# Side-chain edits in a nanobody against a Micromonosporaceae carrier domain

The target was a carrier domain-containing protein from Micromonosporaceae.

Target sequence: MDNAFDESTGYAIIAAMAPHPLPRIGAETHLRDDLMFDSIRLIELAIALERQFLLPSLDLNESTDLTTAGDVLNLVRQQLKTGGGA

Starting nanobody, numbered sequentially along its chain: QVQLVESGGALVQPGGSLRLSCAASGFTSSGSAMSWYRQAPGKEREWVAAILLGTGVTSYEDSVKGRFTISRDDARNTVYLQMNSLKPEDTAVYYCARTEFRGGETYDYWGQGTQVTVSS

This is the structural model for those sequences.
């Protein structure tokens, strides 16, 4: 099932901000090990994603479960879906 | 045929300014981003700035903030890097890159580069 947000834009942001660019980036690409993001650059990536998708706050450094580009965009998608709760 | 062509690199004195251009052809516009990287001799390529073509959101590496401005001209399918207050450490070959998303993956396309030399 396709997600409701424009994931192509999300992947384009990750690729455009990558400290170490790769010829191709997909859901299984590792942010730290493949693209060489560090903690400072992940903060900058989070800000770009927040501005693009109008999200309140993303913390890409606090979760050990966020290792790939796909993991990050799943988090964005989940935040867009749960923004209407209580 | 996808193509990126950089231009505008030159020799300038410290404190000077240059505007680099990256003309793109053969791309679709939706979901794309453009970025500038630079590489000095003997060093690794480093990210400089990016712009999201759909929203115009920009981001910059810390050492160039306040001095460099990335912008776009959609009618000419061109992205610019305005470089002010140039320093000798800005000397590098500057590359533009454009990202497209297709088939579940990104594809990066690169120009051949343009030389910027800032000499004291």
């Amino acid at each position: 099932m396709d997600n409701a947000f424009d994931e192509s834009t999300g992947y384009a942001i990750i690729a455009a901000m990558a400290p170490h660019p790769l010829p191709r980036i997909g859901a299984e690409t590792h942010l730290r090990d493949d693209l060489m993001f560090d903690s400072i650059r992940l903060i900058e990536l989070a800000i770009a994603l927040e501005r693009q998708f109008l999200l309140p706050s993303l913390d890409l450094n606090e979760s050990t479960d966020l290792t790939t580009a796909g993991d990050v965009l799943n988090l964005v998608r989940q935040q867009l879906k749960t923004g209407g709760g209580a | 045929q996808v193509q990126l062509v950089e231009s505008g690199g030159a020799l300038v004195q410290p404190g000077g300014s240059l505007r680099l251009s990256c003309a793109a052809s053969g791309f679709t516009s939706s979901g794309s981003a453009m970025s500038w990287y630079r590489q000095a001799p003997g060093k690794e390529r480093e990210w400089v700035a990016a712009i999201l073509l759909g929203t115009g959101v920009t981001s910059y590496e810390d050492s160039v903030k306040g001095r460099f401005t990335i912008s776009r001209d959609d009618a000419r399918n061109t992205v610019y890097l305005q470089m002010n207050s140039l320093k000798p450490e800005d000397t590098a070959v500057y590359y533009c890159a454009r990202t497209e998303f297709r088939g579940g993956e990104t594809y990066d396309y690169w120009g051949q580069g343009t030389q910027v030399t800032v000499s004291s």

All structures and binding effects described here were computed, not measured.

## 1. G31N/S35F

In the binder's CDR1, G31 had no lasting contact and S35 only grazed target A16. What G31N/S35F did was sharply reduce predicted binding, so the starting design remained the current lead. The mutant could not be placed reliably on the target. Phenylalanine may have been too bulky beside A16, although the two edits were not separated.

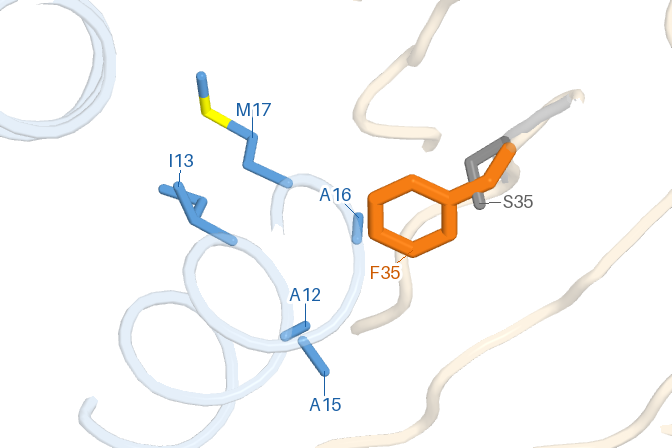
S35F laid onto the earlier design's pose near target A12, I13, A15, A16 and M17, with the old side chain gray, the new one orange and target residues blue. Only one of the repeated predictions is pictured each time, with dashes for its possible hydrogen bonds; some don't hold up in repeat predictions, and the text doesn't count them.

## 2. V57H/D108T

V57 in CDR2 had no steady partner, while D108 in CDR3 brushed target A15, P21, L22 and P23. Taken together, V57H/D108T appeared to favor binding in the model, and the mutant became the current lead. H57 lay against target A48 and R51 and hydrogen-bonded to R51, whereas T108 made only light contact. Elsewhere, binder K65 gained a salt bridge to target E44, though binder T55 lost its hydrogen bond to target Q52 and binder E105 its packing against target R24. Histidine's longer, polar side chain plausibly helped, but neither edit was isolated.

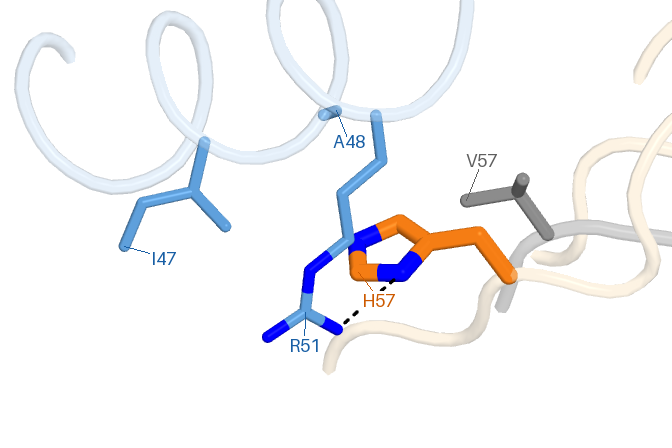
V57H beside target I47, A48 and R51.

## 3. S35L/Y107F

Binder S35 and Y107, the latter in CDR3, lightly touched target A16 and P23, respectively. With S35L/Y107F, the nanobody was predicted to bind much less readily, and the pair was dropped. L35 pressed against target A16 and F107 against target R24, but binder T106 lost a hydrogen bond to the backbone of target I25. A larger residue at 35 may have shifted the fit despite the added contact.

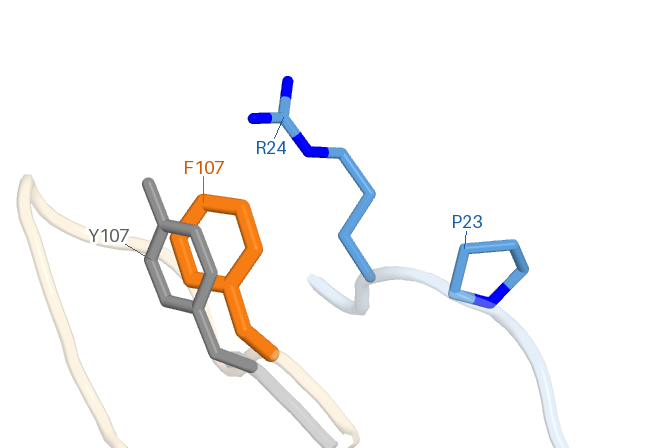
Y107F beside target P23 and R24.

## 4. L52I

L52 in CDR2 rested on target I13 and A48. In silico, the L52I mutant's affinity improved over the current lead, which it replaced. I52 kept only the I13 contact, and binder S59 gained a hydrogen bond to target E44. Isoleucine is similarly hydrophobic but branches closer to the backbone, a shape that may have seated CDR2 better.

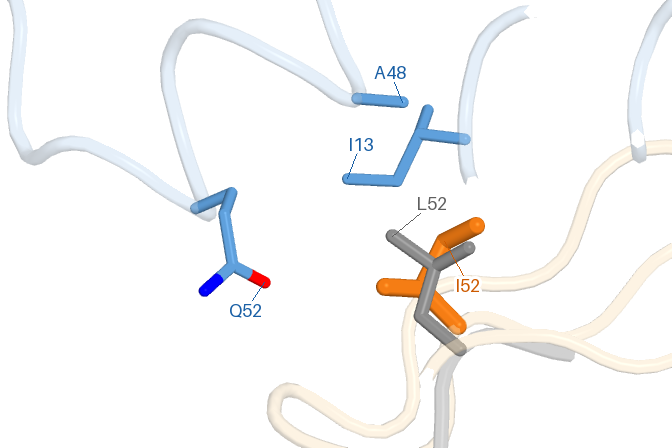
L52I beside target I13, A48 and Q52.

## 5. T99V

T99 in CDR3 sat against target A12 and A15. T99V essentially left predicted binding as it was and was not kept. Valine also reached target A16. Exchanging a hydroxyl for a methyl preserves size, and this alanine-rich helix face seemed to accept either.

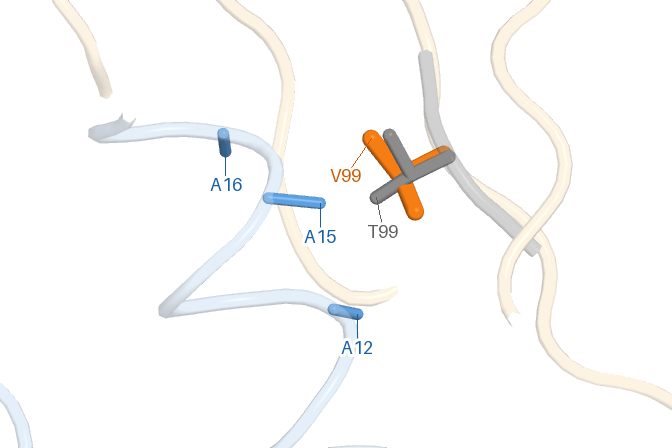
T99V beside target A12, A15 and A16.

## 6. T106L/Y107D

Binder T106 contacted target Y11 and I25, hydrogen-bonding to the I25 backbone through both its side chain and its own backbone, while binder Y107 lay against target R24. As a pair, T106L/Y107D appeared neutral for predicted binding, and the current lead stood. L106 retained only Y11, and D107 merely skimmed target P23 and R24. Binder F101 lost target Y11, while binder A50 gained target A16. The contacts did not explain why these losses cost so little.

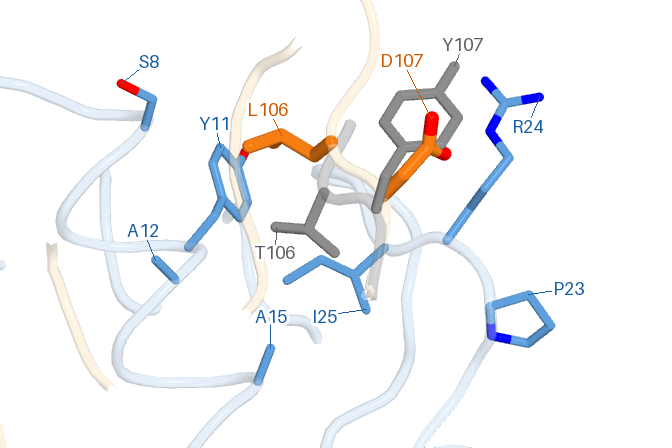
T106L/Y107D near target Y11, P23, R24 and I25.

## 7. Y107F

Y107F removed the hydroxyl from the binder ring that rested on target R24. The nanobody was expected to bind as before, and tyrosine stayed. F107 kept the contact, suggesting that the hydroxyl was dispensable. This also pointed to S35L as the likely cause of the loss in mutant 3, although that mutant was built on an earlier lead.

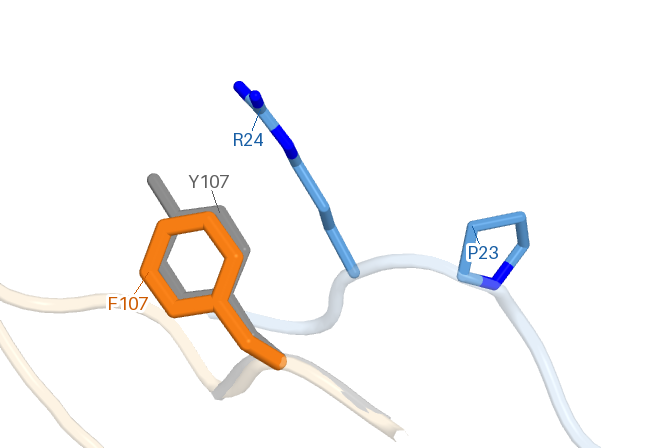
Y107F with target P23 and R24.

## 8. S35G/S59R

In the current lead, S35 sat against target A16, and S59 in CDR2 hydrogen-bonded to target E44. The computed affinity of S35G/S59R fell far below that of the current lead, and both edits were discarded. No dependable bound structure emerged, even though arginine could in principle pair with E44. Lost packing at 35, crowding at 59, or both may have been responsible.

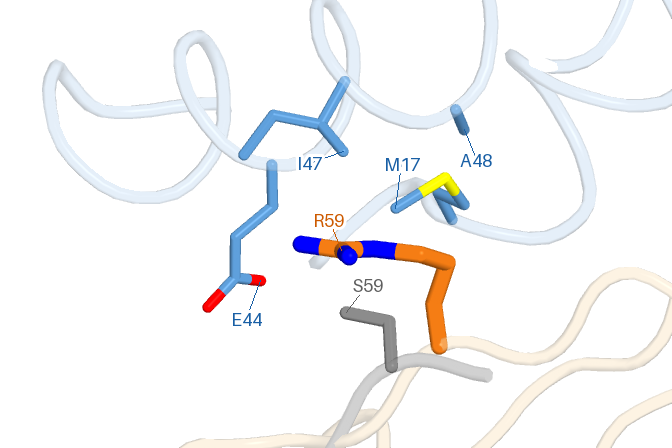
S59R beside target M17, E44, I47 and A48.

## 9. T55S/H57I

In CDR2, T55 leaned on target Q52, while H57 contacted target A48 and hydrogen-bonded to target R51. What T55S/H57I did was leave predicted binding about level, so the current lead was retained. S55 hydrogen-bonded to Q52, and I57 lay against R51 and Q52. Binder S59 lost its bond to target E44 but met target M17, and binder A33 and I52 gained packing too. These new contacts may have offset the lost bonds.

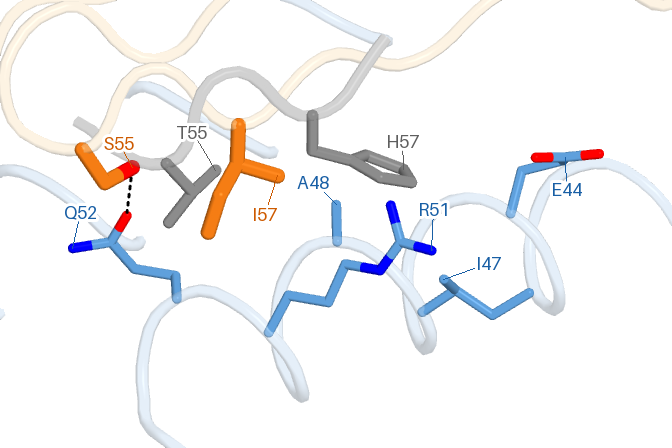
T55S/H57I near target E44, A48, R51 and Q52.

## 10. S59K/G104F

Binder S59 hydrogen-bonded to target E44, and G104 in CDR3 just reached target G26. Taken together, S59K/G104F appeared strongly to disfavor binding in the model and was rejected. The mutant had no well-defined position on the target. A long, positive residue at 59 had again accompanied a large loss, perhaps for lack of room, but replacing the flexible glycine could also have distorted CDR3.

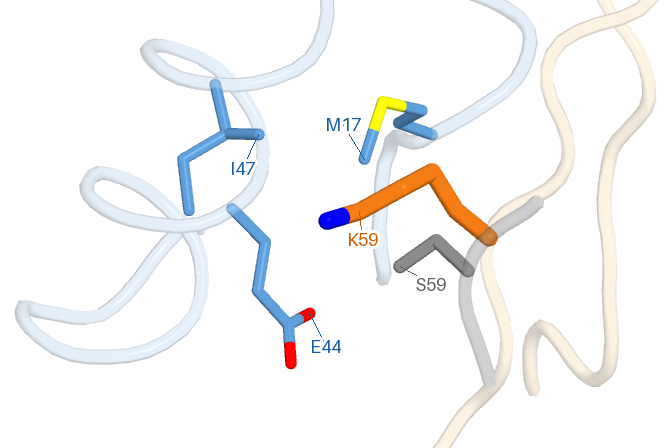
S59K beside target M17, E44 and I47.

## 11. T55E/T106L

Binder T55 touched target Q52, and binder T106 held target Y11 and I25. Carrying T55E/T106L, the nanobody was predicted to bind about as readily as the current lead, and neither edit was adopted. E55 only grazed target R51 and Q52. L106 contacted target Y11, A12 and I25 and kept the backbone-to-backbone bond with I25, so nonpolar packing may have compensated for the missing hydroxyl. The bond between binder S59 and target E44 again disappeared without evident cost.

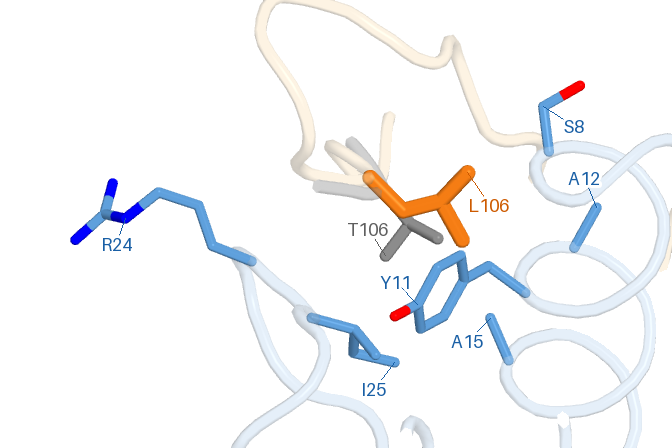
T106L near target Y11, A12, A15 and I25.

## 12. A50S/S59D

A50 in CDR2 made faint contact with target A16 and M17, while binder S59 bonded to target E44. In silico, the A50S/S59D mutant's affinity declined steeply, and the current lead stood. No reliable complex was obtained. Aspartate may have repelled E44, or serine may have suited the nonpolar surroundings of position 50 poorly. Since mutants with either charge at 59 had fared badly, a preference for a small, neutral residue seemed plausible, though each carried a second edit.

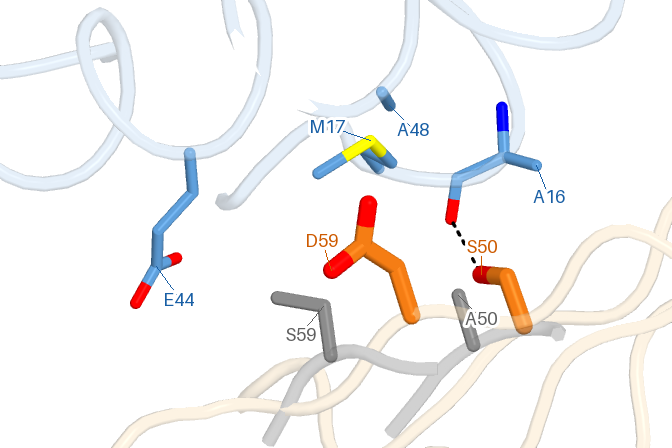
A50S/S59D near target A16, M17, E44 and A48.

## 13. I52N

Binder I52 made a hydrophobic contact with target I13. The effect of I52N was a large drop in predicted binding, and isoleucine stayed. The model found no convincing bound arrangement. Asparagine is not much smaller, so the likely cost was placing a polar amide against a hydrocarbon side chain that could not replace its hydrogen bonds to water.

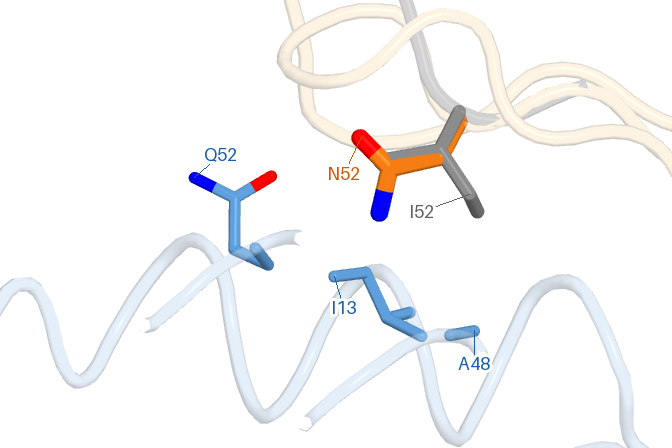
I52N laid onto the earlier design's pose beside target I13, A48 and Q52.

## 14. F101N/Y107Q

In CDR3, F101 covered target S8 and Y11, and Y107 rested on target R24. In combination, F101N/Y107Q appeared binding-neutral in the model and was not carried forward. N101 kept only S8, and Q107 scarcely reached target P23. Giving up both rings at so little cost suggested that they were secondary contacts.

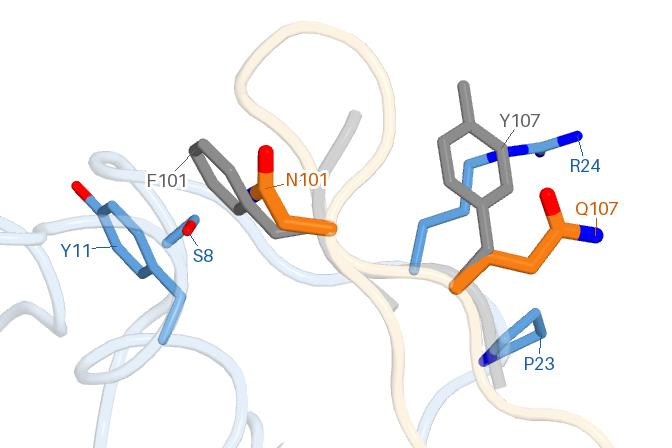
F101N/Y107Q near target S8, Y11, P23 and R24.

## 15. T55Q/F101N

Binder T55 lay against target Q52, and binder F101 against target S8 and Y11. With T55Q/F101N, the nanobody was expected to bind much as before, leaving the current lead in place. Q55 maintained the Q52 contact, N101 again touched only S8, and binder T106 lost a hydrogen bond to the backbone of target I25. Position 55 seemed to tolerate varied polar side chains, perhaps because it remained partly exposed to water.

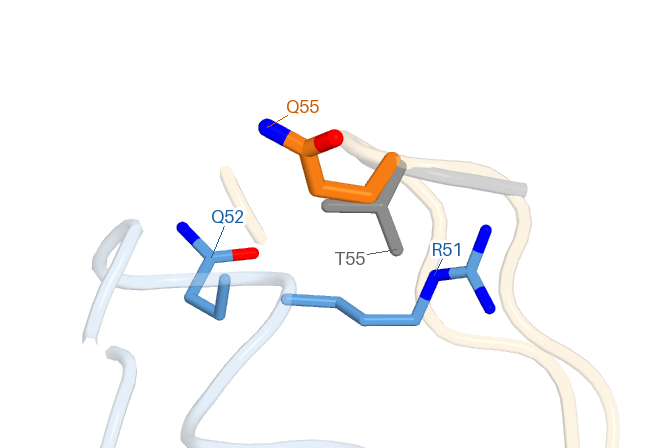
T55Q beside target R51 and Q52.

## 16. T99V/T108D

Binder T99 rested on target A12 and A15, while binder T108 hydrogen-bonded to the backbones of target L22 and P23. The computed affinity of T99V/T108D improved over the current lead, and both edits were kept. V99 contacted the same alanines, and D108, the starting residue restored, traded the hydrogen bonds for packing against P23. Binder S32 gained a hydrogen bond to target T9, and binder A50 and F101 gained contact with target A16 and E7, respectively. Because T99V alone had been neutral, the gain probably came from T108D or from the combination, perhaps through a small reseating of the binder.

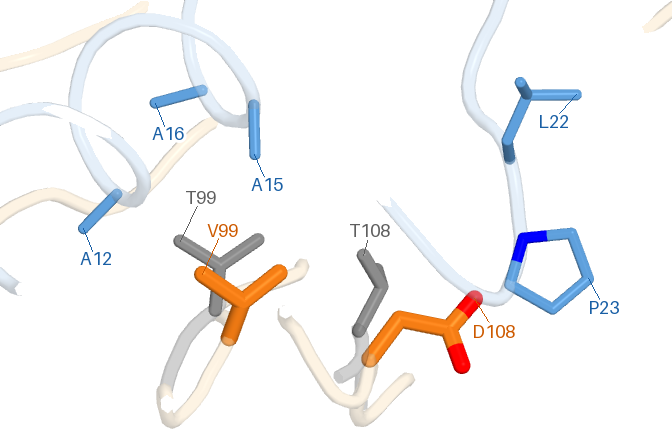
T99V/T108D near target A12, A15, A16, L22 and P23.

## What the target wanted from a binder

Mutant 16 was the best design overall. It differed from the start by L52I/V57H/T99V and was predicted to bind far better.

Final sequence: QVQLVESGGALVQPGGSLRLSCAASGFTSSGSAMSWYRQAPGKEREWVAAIILGTGHTSYEDSVKGRFTISRDDARNTVYLQMNSLKPEDTAVYYCARVEFRGGETYDYWGQGTQVTVSS

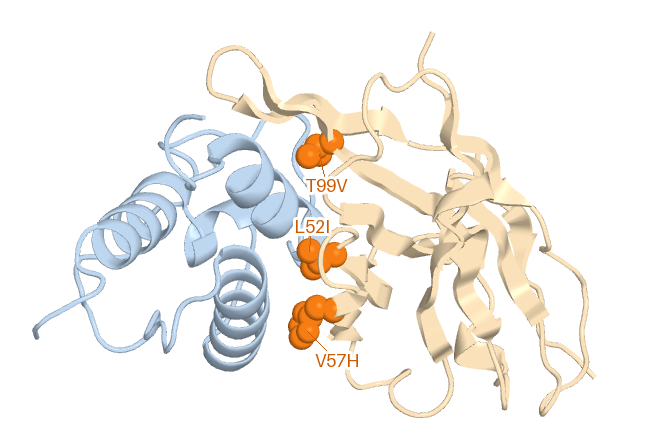
The final complex, with the target pale blue, the binder pale orange and side chains that differ from the start as orange spheres.

The predictions most clearly favored a hydrophobic residue at binder position 52 against target I13, with isoleucine ahead of leucine. With less certainty, because the edits came in pairs, they favored small residues at 35 and 50 against target A16, serine at 59 facing target E44, and a side chain at 57 able to reach target R51, such as histidine. Valine at 99, on target A12 and A15, did best alongside aspartate at 108.

The binder's framework supplied further contacts that no edit tested. Y37 and W47 hydrogen-bonded to the target backbone at A18 and A16, W110 rested on target P21, and K65 paired with target E44. Binder positions 55, 101, 106 and 107 also touched the target but tolerated the substitutions tried.

The predictions argued against polar asparagine at 52 and, more tentatively, against bulk or glycine at 35 and either charge at 59. Overall, they appeared to reward a close fit to the target's helices more than the preservation of any one hydrogen bond.